Side-chain replacements in a minibinder for a MarR family regulator

The target is a DNA-binding transcriptional regulator of the MarR family, from Oxalobacteraceae.

Target sequence: MSNPPPLFTLDTYQIEESIGYLLARSRAMLVKSSDESLMQYGITHAQGAILLMLSTGKYSTAADLARETYTDAASTKRMIDRLVARDLIKREPCANDRRLMKLHLTASGVELSKLVPQAFCGVLNKHFSAFSAEEIGFLKSMLRRLLASNAPPEKTH

Starting minibinder: MSEAERIRQATLKELSKLFLAKMYRIDSLDAAMSALERAIARMEREGSGGSGERIERYKKQSDEYSAEADALFPLAMAVKKAYQEVAALG

Co-folded model of the target and the binder:
């Protein structure tokens, strides 16, 4: 026998045990807890993630942020518009391409972005309190391998 | 825990639920607008003469969703402010 059997088959499929269902449920739980934790700052977890990503210096356009979050560009732009209206983000034309709008945190946005990791860590520590560091390491490793095997093409800079 | 602190905590929970309900509605409206924009782009790409009335209807619906989201946002910010004031009483 030269080929191993497939890991996922129609006759063994159970929705409650499917990886897709488990990931979706786990994400929904963490999202809910993160939104509750960030309420004291008046932002959602999605808004917090945008601020944090901008704070790294690695992302500077709406297209970059949409791509990284697997979100459509129009929804991402609307979320950014609301953060601009709150004076957390500002838009500036790119020096090298006048049609490209770059995104920057304001001073208020920088201060809030420093608080987001604390909230996320608190949520993660709460929900993973029964896990060992080794178990978390394995979980991260498997998720990274899944993402790397299926990554979209590298963007051109 | 004192009676005042119990009431303050209960109030914070209710304000949090109200804030998140408004923000989740805004997210749903954003998703609905994005779906309409994709449908409009598809109809414009196909060039059907019969699509013009539907395109205008979809644009109007998207504008209504945008107006609702724009109305909700300052209300959500007002709830946020109330939350912060109640939190500060502790």
């Amino acid at each position: 026998m030269s080929n191993p059997p497939p890991l996922f088959t129609l006759d063994t499929y159970q929705i409650e045990e499917s990886i897709g269902y488990l990931l979706a449920r786990s994400r929904a739980m963490l999202v809910k807890s993160s939104d509750e934790s960030l309420m004291q700052y008046g932002i959602t977890h999605a808004q917090g993630a945008i601020l944090l990503m901008l704070s790294t210096g690695k992302y500077s356009t709406a297209a970059d942020l949409a791509r990284e979050t697997y979100t459509d560009a129009a929804s991402t732009k609307r979320m950014i518009d609301r953060l601009v209206a709150r004076d957390l983000i500002k838009r500036e034309p790119c020096a090298n391409d006048r049609r490209l709008m770059k995104l920057h945190l304001t001073a208020s946005g920088v201060e809030l972005s420093k608080l987001v990791p604390q909230a996320f860590c608190g949520v993660l520590n709460k929900h993973f309190s029964a896990f060992s560091a080794e178990e978390i390491g394995f979980l991260k490793s498997m998720l990274r391998r899944l993402l790397a095997s299926n990554a979209p093409p590298e963007k051109t800079h | 825990m004192s009676e005042a602190e119990r009431i303050r905590q209960a109030t914070l929970k209710e304000l949090s639920k109200l804030f998140l309900a408004k923000m989740y509605r805004i997210d749903s409206l954003d998703a609905a607008m994005s779906a309409l924009e994709r449908a409009i782009a598809r109809m414009e790409r196909e060039g059907s003469g019969g699509s013009g009335e539907r395109i205008e209807r979809y644009k109007k619906q998207s504008d209504e969703y945008s107006a609702e989201a724009d109305a909700l946002f300052p209300l959500a910010m007002a709830v946020k402010k109330a939350y912060q004031e109640v939190a500060a009483l502790g």

Every structure here, and every gain, loss or tie, is a computational estimate and has not been measured.

1. Q: What does M77Q, in the binder's second helix, do to the starting design? A: Predicted affinity is essentially unchanged. Met77 rests against the target's Arg86, and the more polar Gln77 does the same. Both side chains are long and flexible, which may be all this contact needs. The starting design remains the running best.

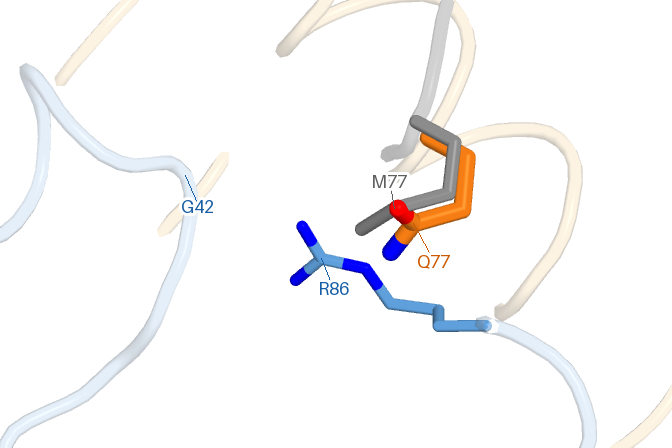
M77Q is shown with the target's Gly42 and Arg86, the old side chain in gray, the new one in orange and the target's residues in blue. Throughout, dashed lines are the polar contacts of just the one model drawn; a bond that most other predictions lack is treated as absent in the text.

2. Q: How does A21P, in the first helix, fare? A: It is expected to hurt. The binder's Ala21 has no lasting contact with the target, yet the proline variant cannot be placed reliably. Proline lacks a backbone NH and probably distorts the helix, whose neighboring Leu20 and Tyr24 both meet the target's Asp35. Alanine stays.

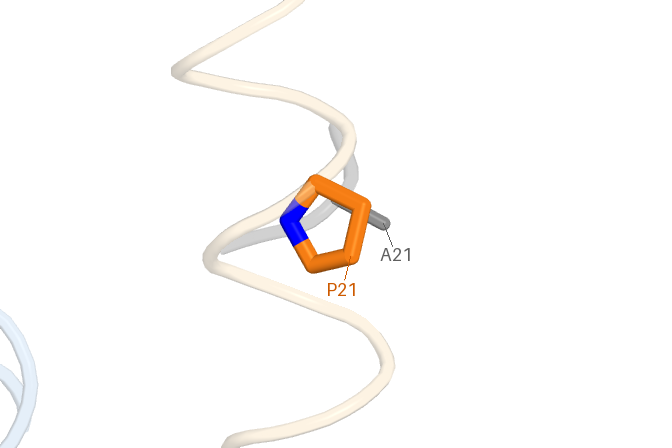
A21P is shown alone, with no target residue near enough to draw.

3. Q: What follows from E37Y, farther along the first helix? A: Computed binding goes down, and the replacement is dropped. The binder's Glu37 forms a salt bridge with Arg78, on a target helix rich in arginine. Tyrosine is bulky and neutral, and the loss of that charge pairing is a likely reason why the variant's binding position is uncertain.

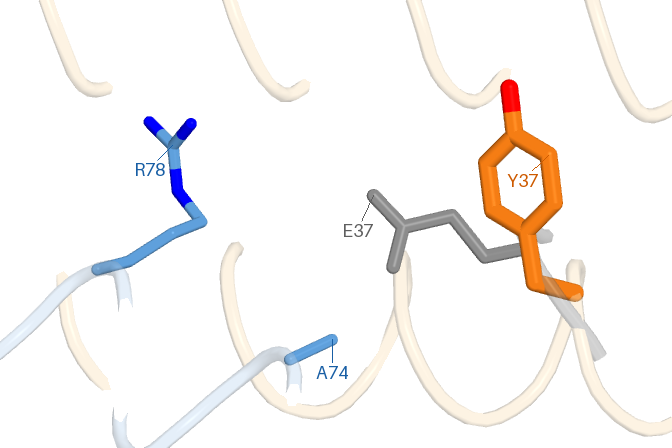
E37Y is shown with the target's Ala74 and Arg78.

4. Q: How does I26F, in the first helix, compare with the running best? A: The variant is a poorer predicted binder. Ile26 lies against the target's Arg82, whose side chain offers a hydrocarbon stretch as well as a charge. Phenylalanine is also hydrophobic, but gives no dependable model of the complex. Its broad ring may fit less well than compact isoleucine, which is retained.

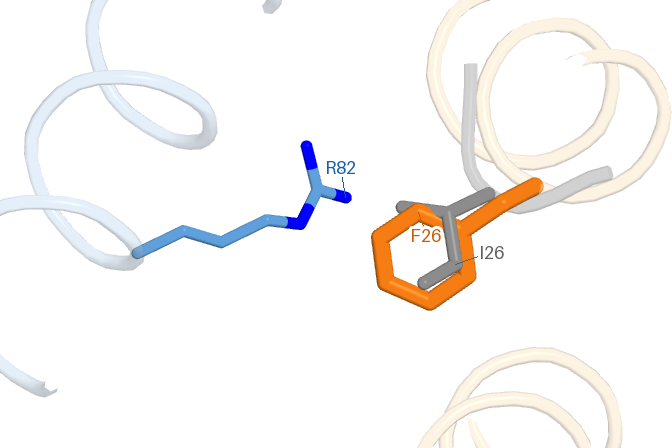
I26F is shown with the target's Arg82.

5. Q: What is the effect of A69D, in the second helix? A: It is predicted to destabilize the complex. The binder's Ala69 only grazes the target's Arg82. An aspartate could in principle pair with that arginine, but no convincing arrangement emerges. The site may have little tolerance for a larger, charged group, and alanine is kept.

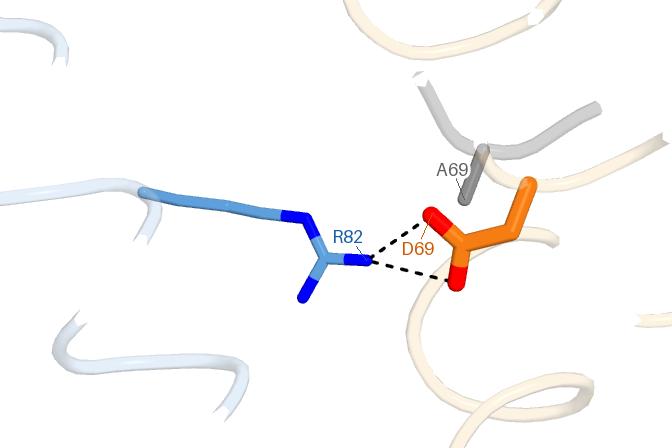
A69D is shown with the target's Arg82.

6. Q: Does D30Q, in the first helix, change anything? A: Predicted affinity decreases. The binder's Asp30 leans on the target's Arg78 and forms a salt bridge with its Arg82. Glutamine is longer and uncharged, and the variant has no well-defined placement. A short acid probably suits the space beside these arginines, so Asp30 remains.

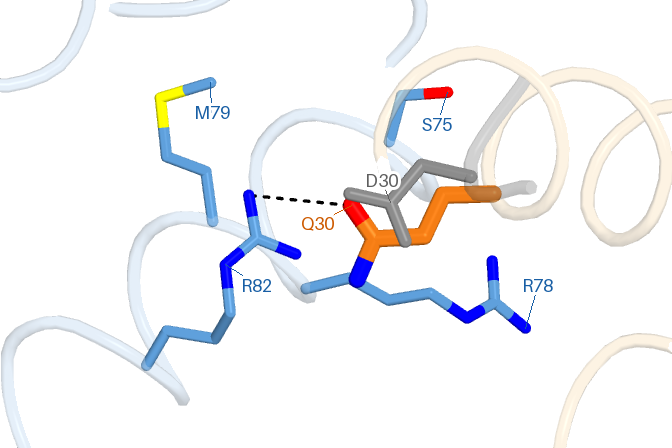
D30Q is shown with the target's Ser75, Arg78, Met79 and Arg82.

7. Q: What happens with Y83W, late in the second helix? A: Computed binding goes up. Tyr83 sits against Met39 and Gln40, both in a target helix, and Trp83 keeps the same partners. The larger ring may cover them more fully, although no new partner appears to account for the gain. This variant becomes the running best.

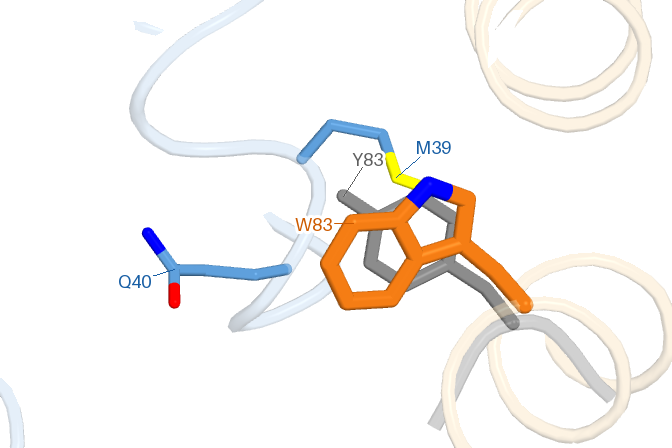
Y83W is shown with the target's Met39 and Gln40.

8. Q: How does I26H fare in the first helix? A: It is expected to hurt badly. Where the binder's Ile26 rests on the target's Arg82, histidine brings a polar ring, and the complex can no longer be modelled with confidence. As with phenylalanine, ring shape may be a problem, and reduced hydrophobicity could add to the cost. Isoleucine stays.

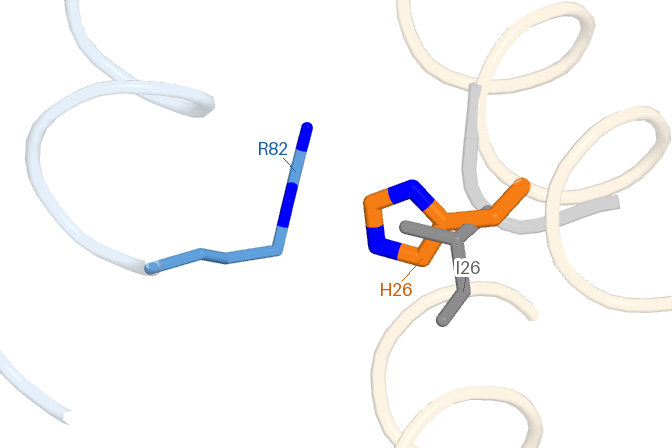
I26H is shown with the target's Arg82.

9. Q: What does Y24F, which removes a hydroxyl from the first helix, do? A: It is predicted to destabilize the complex and is not kept. The binder's Tyr24 both touches the target's Asp35 and hydrogen-bonds to it. Phenylalanine preserves the ring but cannot donate that bond, and the variant's placement becomes doubtful. The hydroxyl therefore seems to matter in its own right.

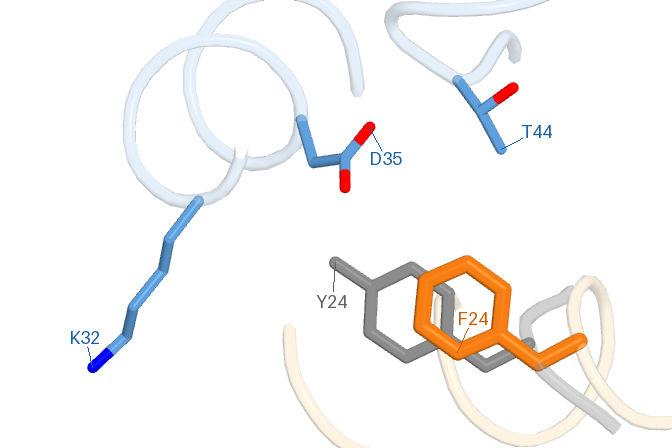
Y24F is shown with the target's Lys32, Asp35 and Thr44.

10. Q: What comes of L20H, in the first helix? A: Computed binding stays about level. In the running best, Leu20 lies against the target's Asp35 and Glu36, whereas His20 lies against its Asp35 and Met39. Trading one neighbor for another appears to balance out, suggesting some tolerance for polarity here. Leucine is carried forward.

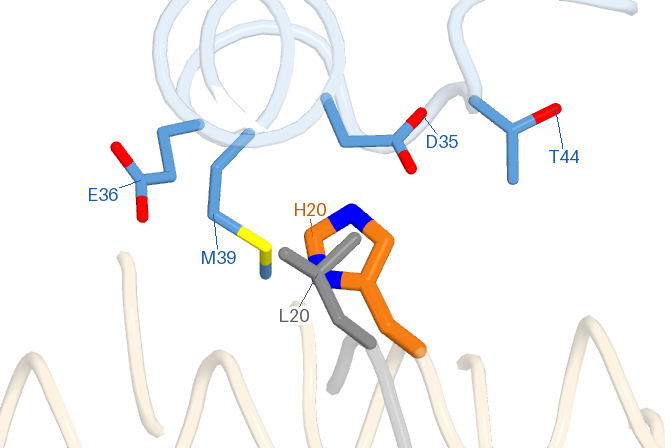
L20H is shown with the target's Asp35, Glu36, Met39 and Thr44.

11. Q: What is the result of F19A, also in the first helix? A: Predicted affinity decreases sharply. The binder's Phe19 covers the target's Met39 and the loop residue Gly42, where the lack of a side chain lets a ring approach the backbone. Alanine cannot fill that space, and the variant finds no reliable docking position. The ring is probably a hydrophobic anchor, and it stays.

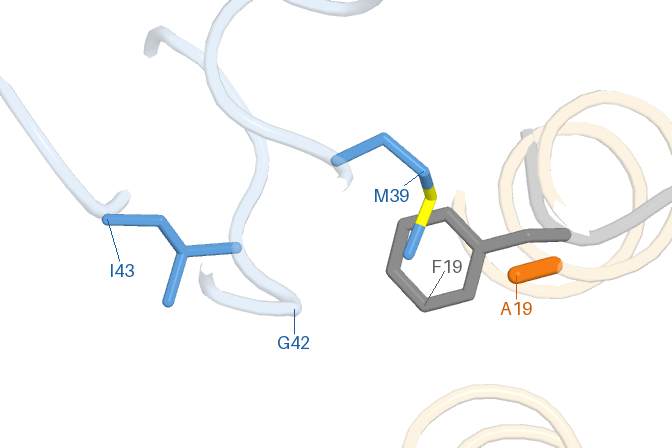
F19A is shown with the target's Met39, Gly42 and Ile43.

12. Q: How does A69R, in the second helix, turn out? A: The variant is a much poorer predicted binder and is set aside. The binder's Ala69 just brushes the target's Arg82, and with arginine there the model of the complex is unreliable. Like charges may repel, but aspartate also lowers computed binding, so charge sign is unlikely to be the whole explanation. Both results fit a preference for a small, neutral residue.

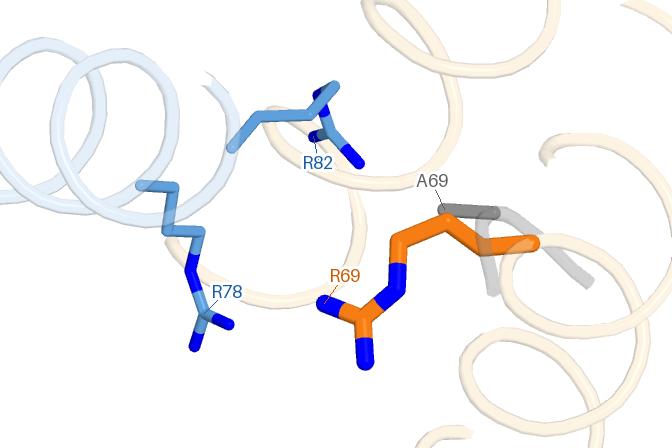
A69R is shown with the target's Arg78 and Arg82.

13. Q: What does M23E do in the first helix? A: It is predicted to stabilize the complex greatly. Met23 rests on Thr44 in a target loop. Glu23 keeps that contact and adds a hydrogen bond to the target's Gln47, whose amide can donate to a carboxylate; this plausibly drives the gain. Elsewhere, the binder's Asp30 now touches the target's Ser75 and forms a backbone hydrogen bond with it, and the binder's Phe73 reaches the target's Ala85. The binder's Leu20 loses the target's Glu36, and its Ser34 loses a bond to the Ser75 backbone. The running best is now M23E/Y83W.

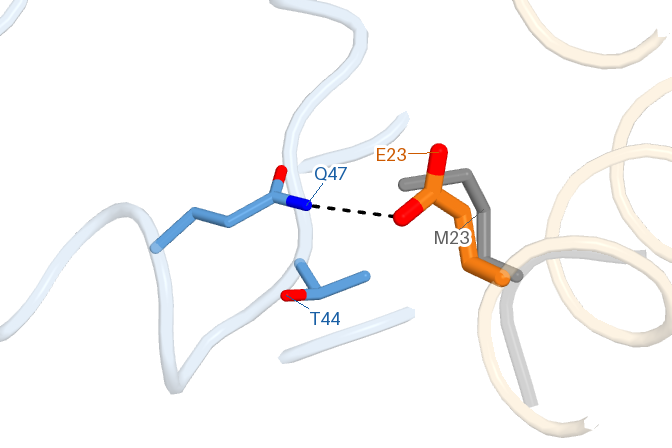
M23E is shown with the target's Thr44 and Gln47.

14. Q: What is the outcome of Y24L, at the next position? A: Computed binding goes down steeply. Leucine has neither the ring nor the hydroxyl with which the binder's Tyr24 engages the target's Asp35, and no trustworthy arrangement is found. Together with the milder loss for phenylalanine in an earlier design, this suggests that both parts contribute. Tyrosine is retained.

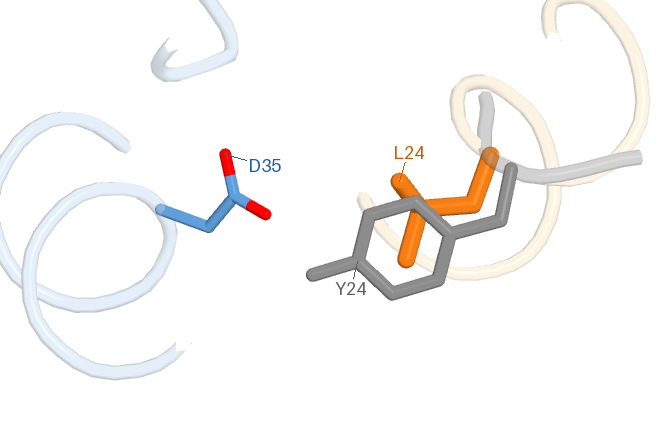
Y24L is shown with the target's Asp35.

15. Q: What happens when W83Y restores the original residue in the second helix? A: Predicted affinity hardly moves. Trp83 touches the target's Met39 and Gln40, while Tyr83 now touches only Met39. The contacts do not explain why tryptophan's earlier advantage fades once the binder has Glu23, so that advantage may be modest or depend on context. Trp83 stays in the running best.

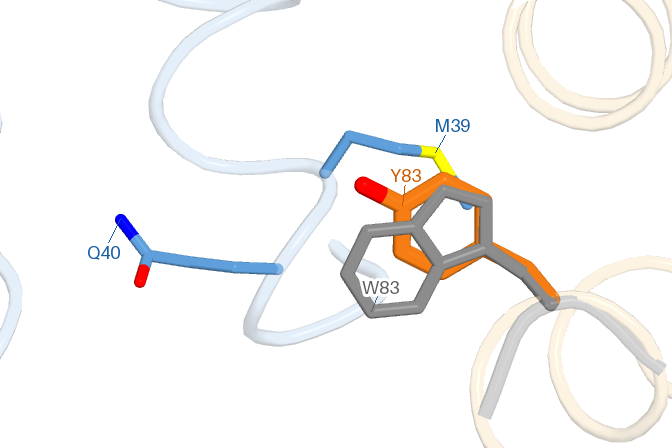
W83Y is shown with the target's Met39 and Gln40.

16. Q: How does D30T, in the first helix, fare? A: Predicted affinity decreases greatly. The binder's Asp30 lies against the target's Ser75 and Arg78, with a backbone hydrogen bond to Ser75 and a salt bridge to Arg82. The threonine variant cannot be positioned with any certainty. Like glutamine, threonine gives up the charge, the likely shared cause, and its branched shape also suits helices poorly. Aspartate is kept.

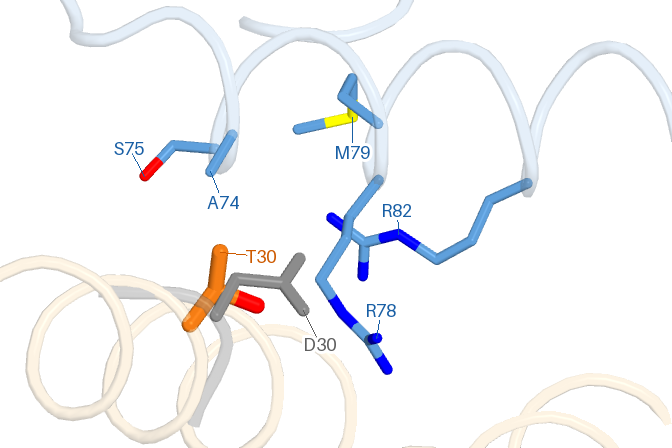
D30T is shown with the target's Ala74, Ser75, Arg78, Met79 and Arg82.

17. Q: What does I26Y do in the first helix? A: It is expected to hurt. Tyr26 still rests on the target's Arg82, as Ile26 does, but other contacts shift. The binder's Glu23 gains a salt bridge to Arg82. The binder's Asp30 gains one to the target's Arg78 while losing its packing there, and trades its backbone hydrogen bond with the target's Ser75 for another hydrogen bond to that residue. The binder's Ser16 also parts from the target's Met39. The new salt bridges apparently do not make up for the altered fit. Every ring tried here lowers computed binding, and isoleucine remains.

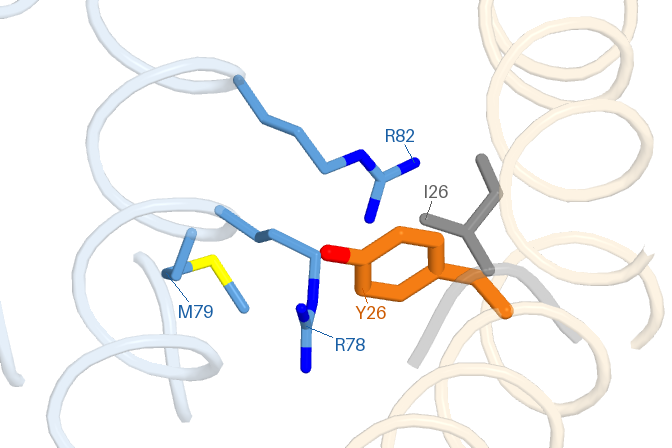
I26Y is shown with the target's Arg78, Met79 and Arg82.

18. Q: What is the effect of K80H, in the second helix? A: The variant is a better predicted binder. Lys80 touches the target's Gly42 but holds a positive charge near its Arg86. His80 hydrogen-bonds to the backbone of the target's Met39, Gln40 and Gly42, and nestles against Met39, Tyr41 and Gly42. The binder's Ser34 also regains its bond to the backbone of the target's Ser75. A mostly neutral ring probably relieves the repulsion while engaging backbone exposed where the target's helix ends. The replacement is carried forward.

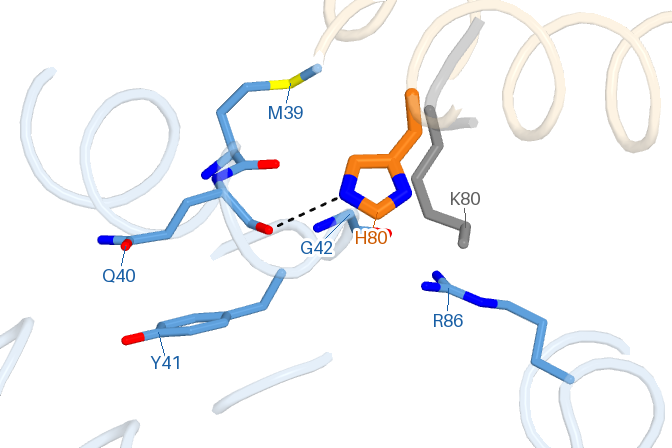
K80H is shown with the target's Met39, Gln40, Tyr41, Gly42 and Arg86.

The best design overall is M23E/K80H/Y83W, a far better predicted binder than the start, with a confidently modelled interface.

Final minibinder: MSEAERIRQATLKELSKLFLAKEYRIDSLDAAMSALERAIARMEREGSGGSGERIERYKKQSDEYSAEADALFPLAMAVHKAWQEVAALG

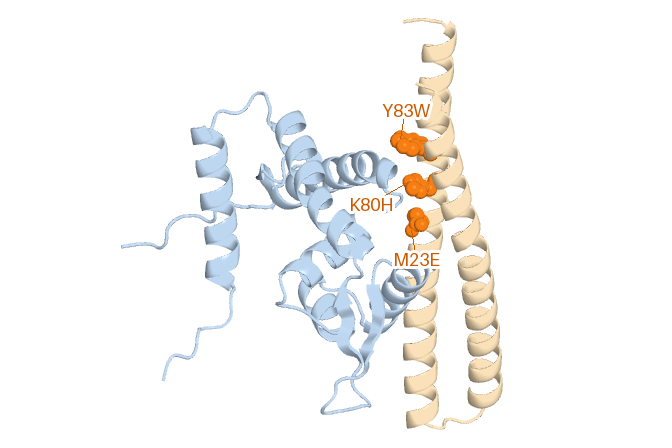
The whole final complex is shown with the target in pale blue, the binder in pale orange and the side chains that differ from the start as orange spheres.

What does this target want from a binder? Along the target's stretch from Asp35 to Gln47, the predictions favor aromatic packing combined with well-placed hydrogen bonds. The binder's Phe19 covers the target's Met39, Gly42 and Ile43, and its Tyr24 offers a ring and a hydroxyl to Asp35. Glutamate at binder position 23 reaches the target's Gln47 and brings the largest class of predicted gain, while histidine at 80 engages the target's backbone. Position 83 accepts tryptophan or tyrosine against the target's Met39, with an uncertain edge for tryptophan.

On the target's arginine-rich helix, the predictions favor acids at binder positions 30 and 37, paired with Arg82 and Arg78 respectively, and compact, hydrophobic isoleucine at 26. The binder's Ser34 bonds to the target's Asp72, Ser75 and Arg78, and its Met33 and Phe73 add packing, though none of these binder residues is varied. Binder positions 20 and 77 tolerate the polar replacements tried.

The predictions argue against proline at binder position 21, rings at 26, charged residues in place of Ala69 and lysine at 80 near the target's Arg86. They also disfavor removing the binder's ring at 19, its hydroxyl at 24 or its negative charge at 30 or 37.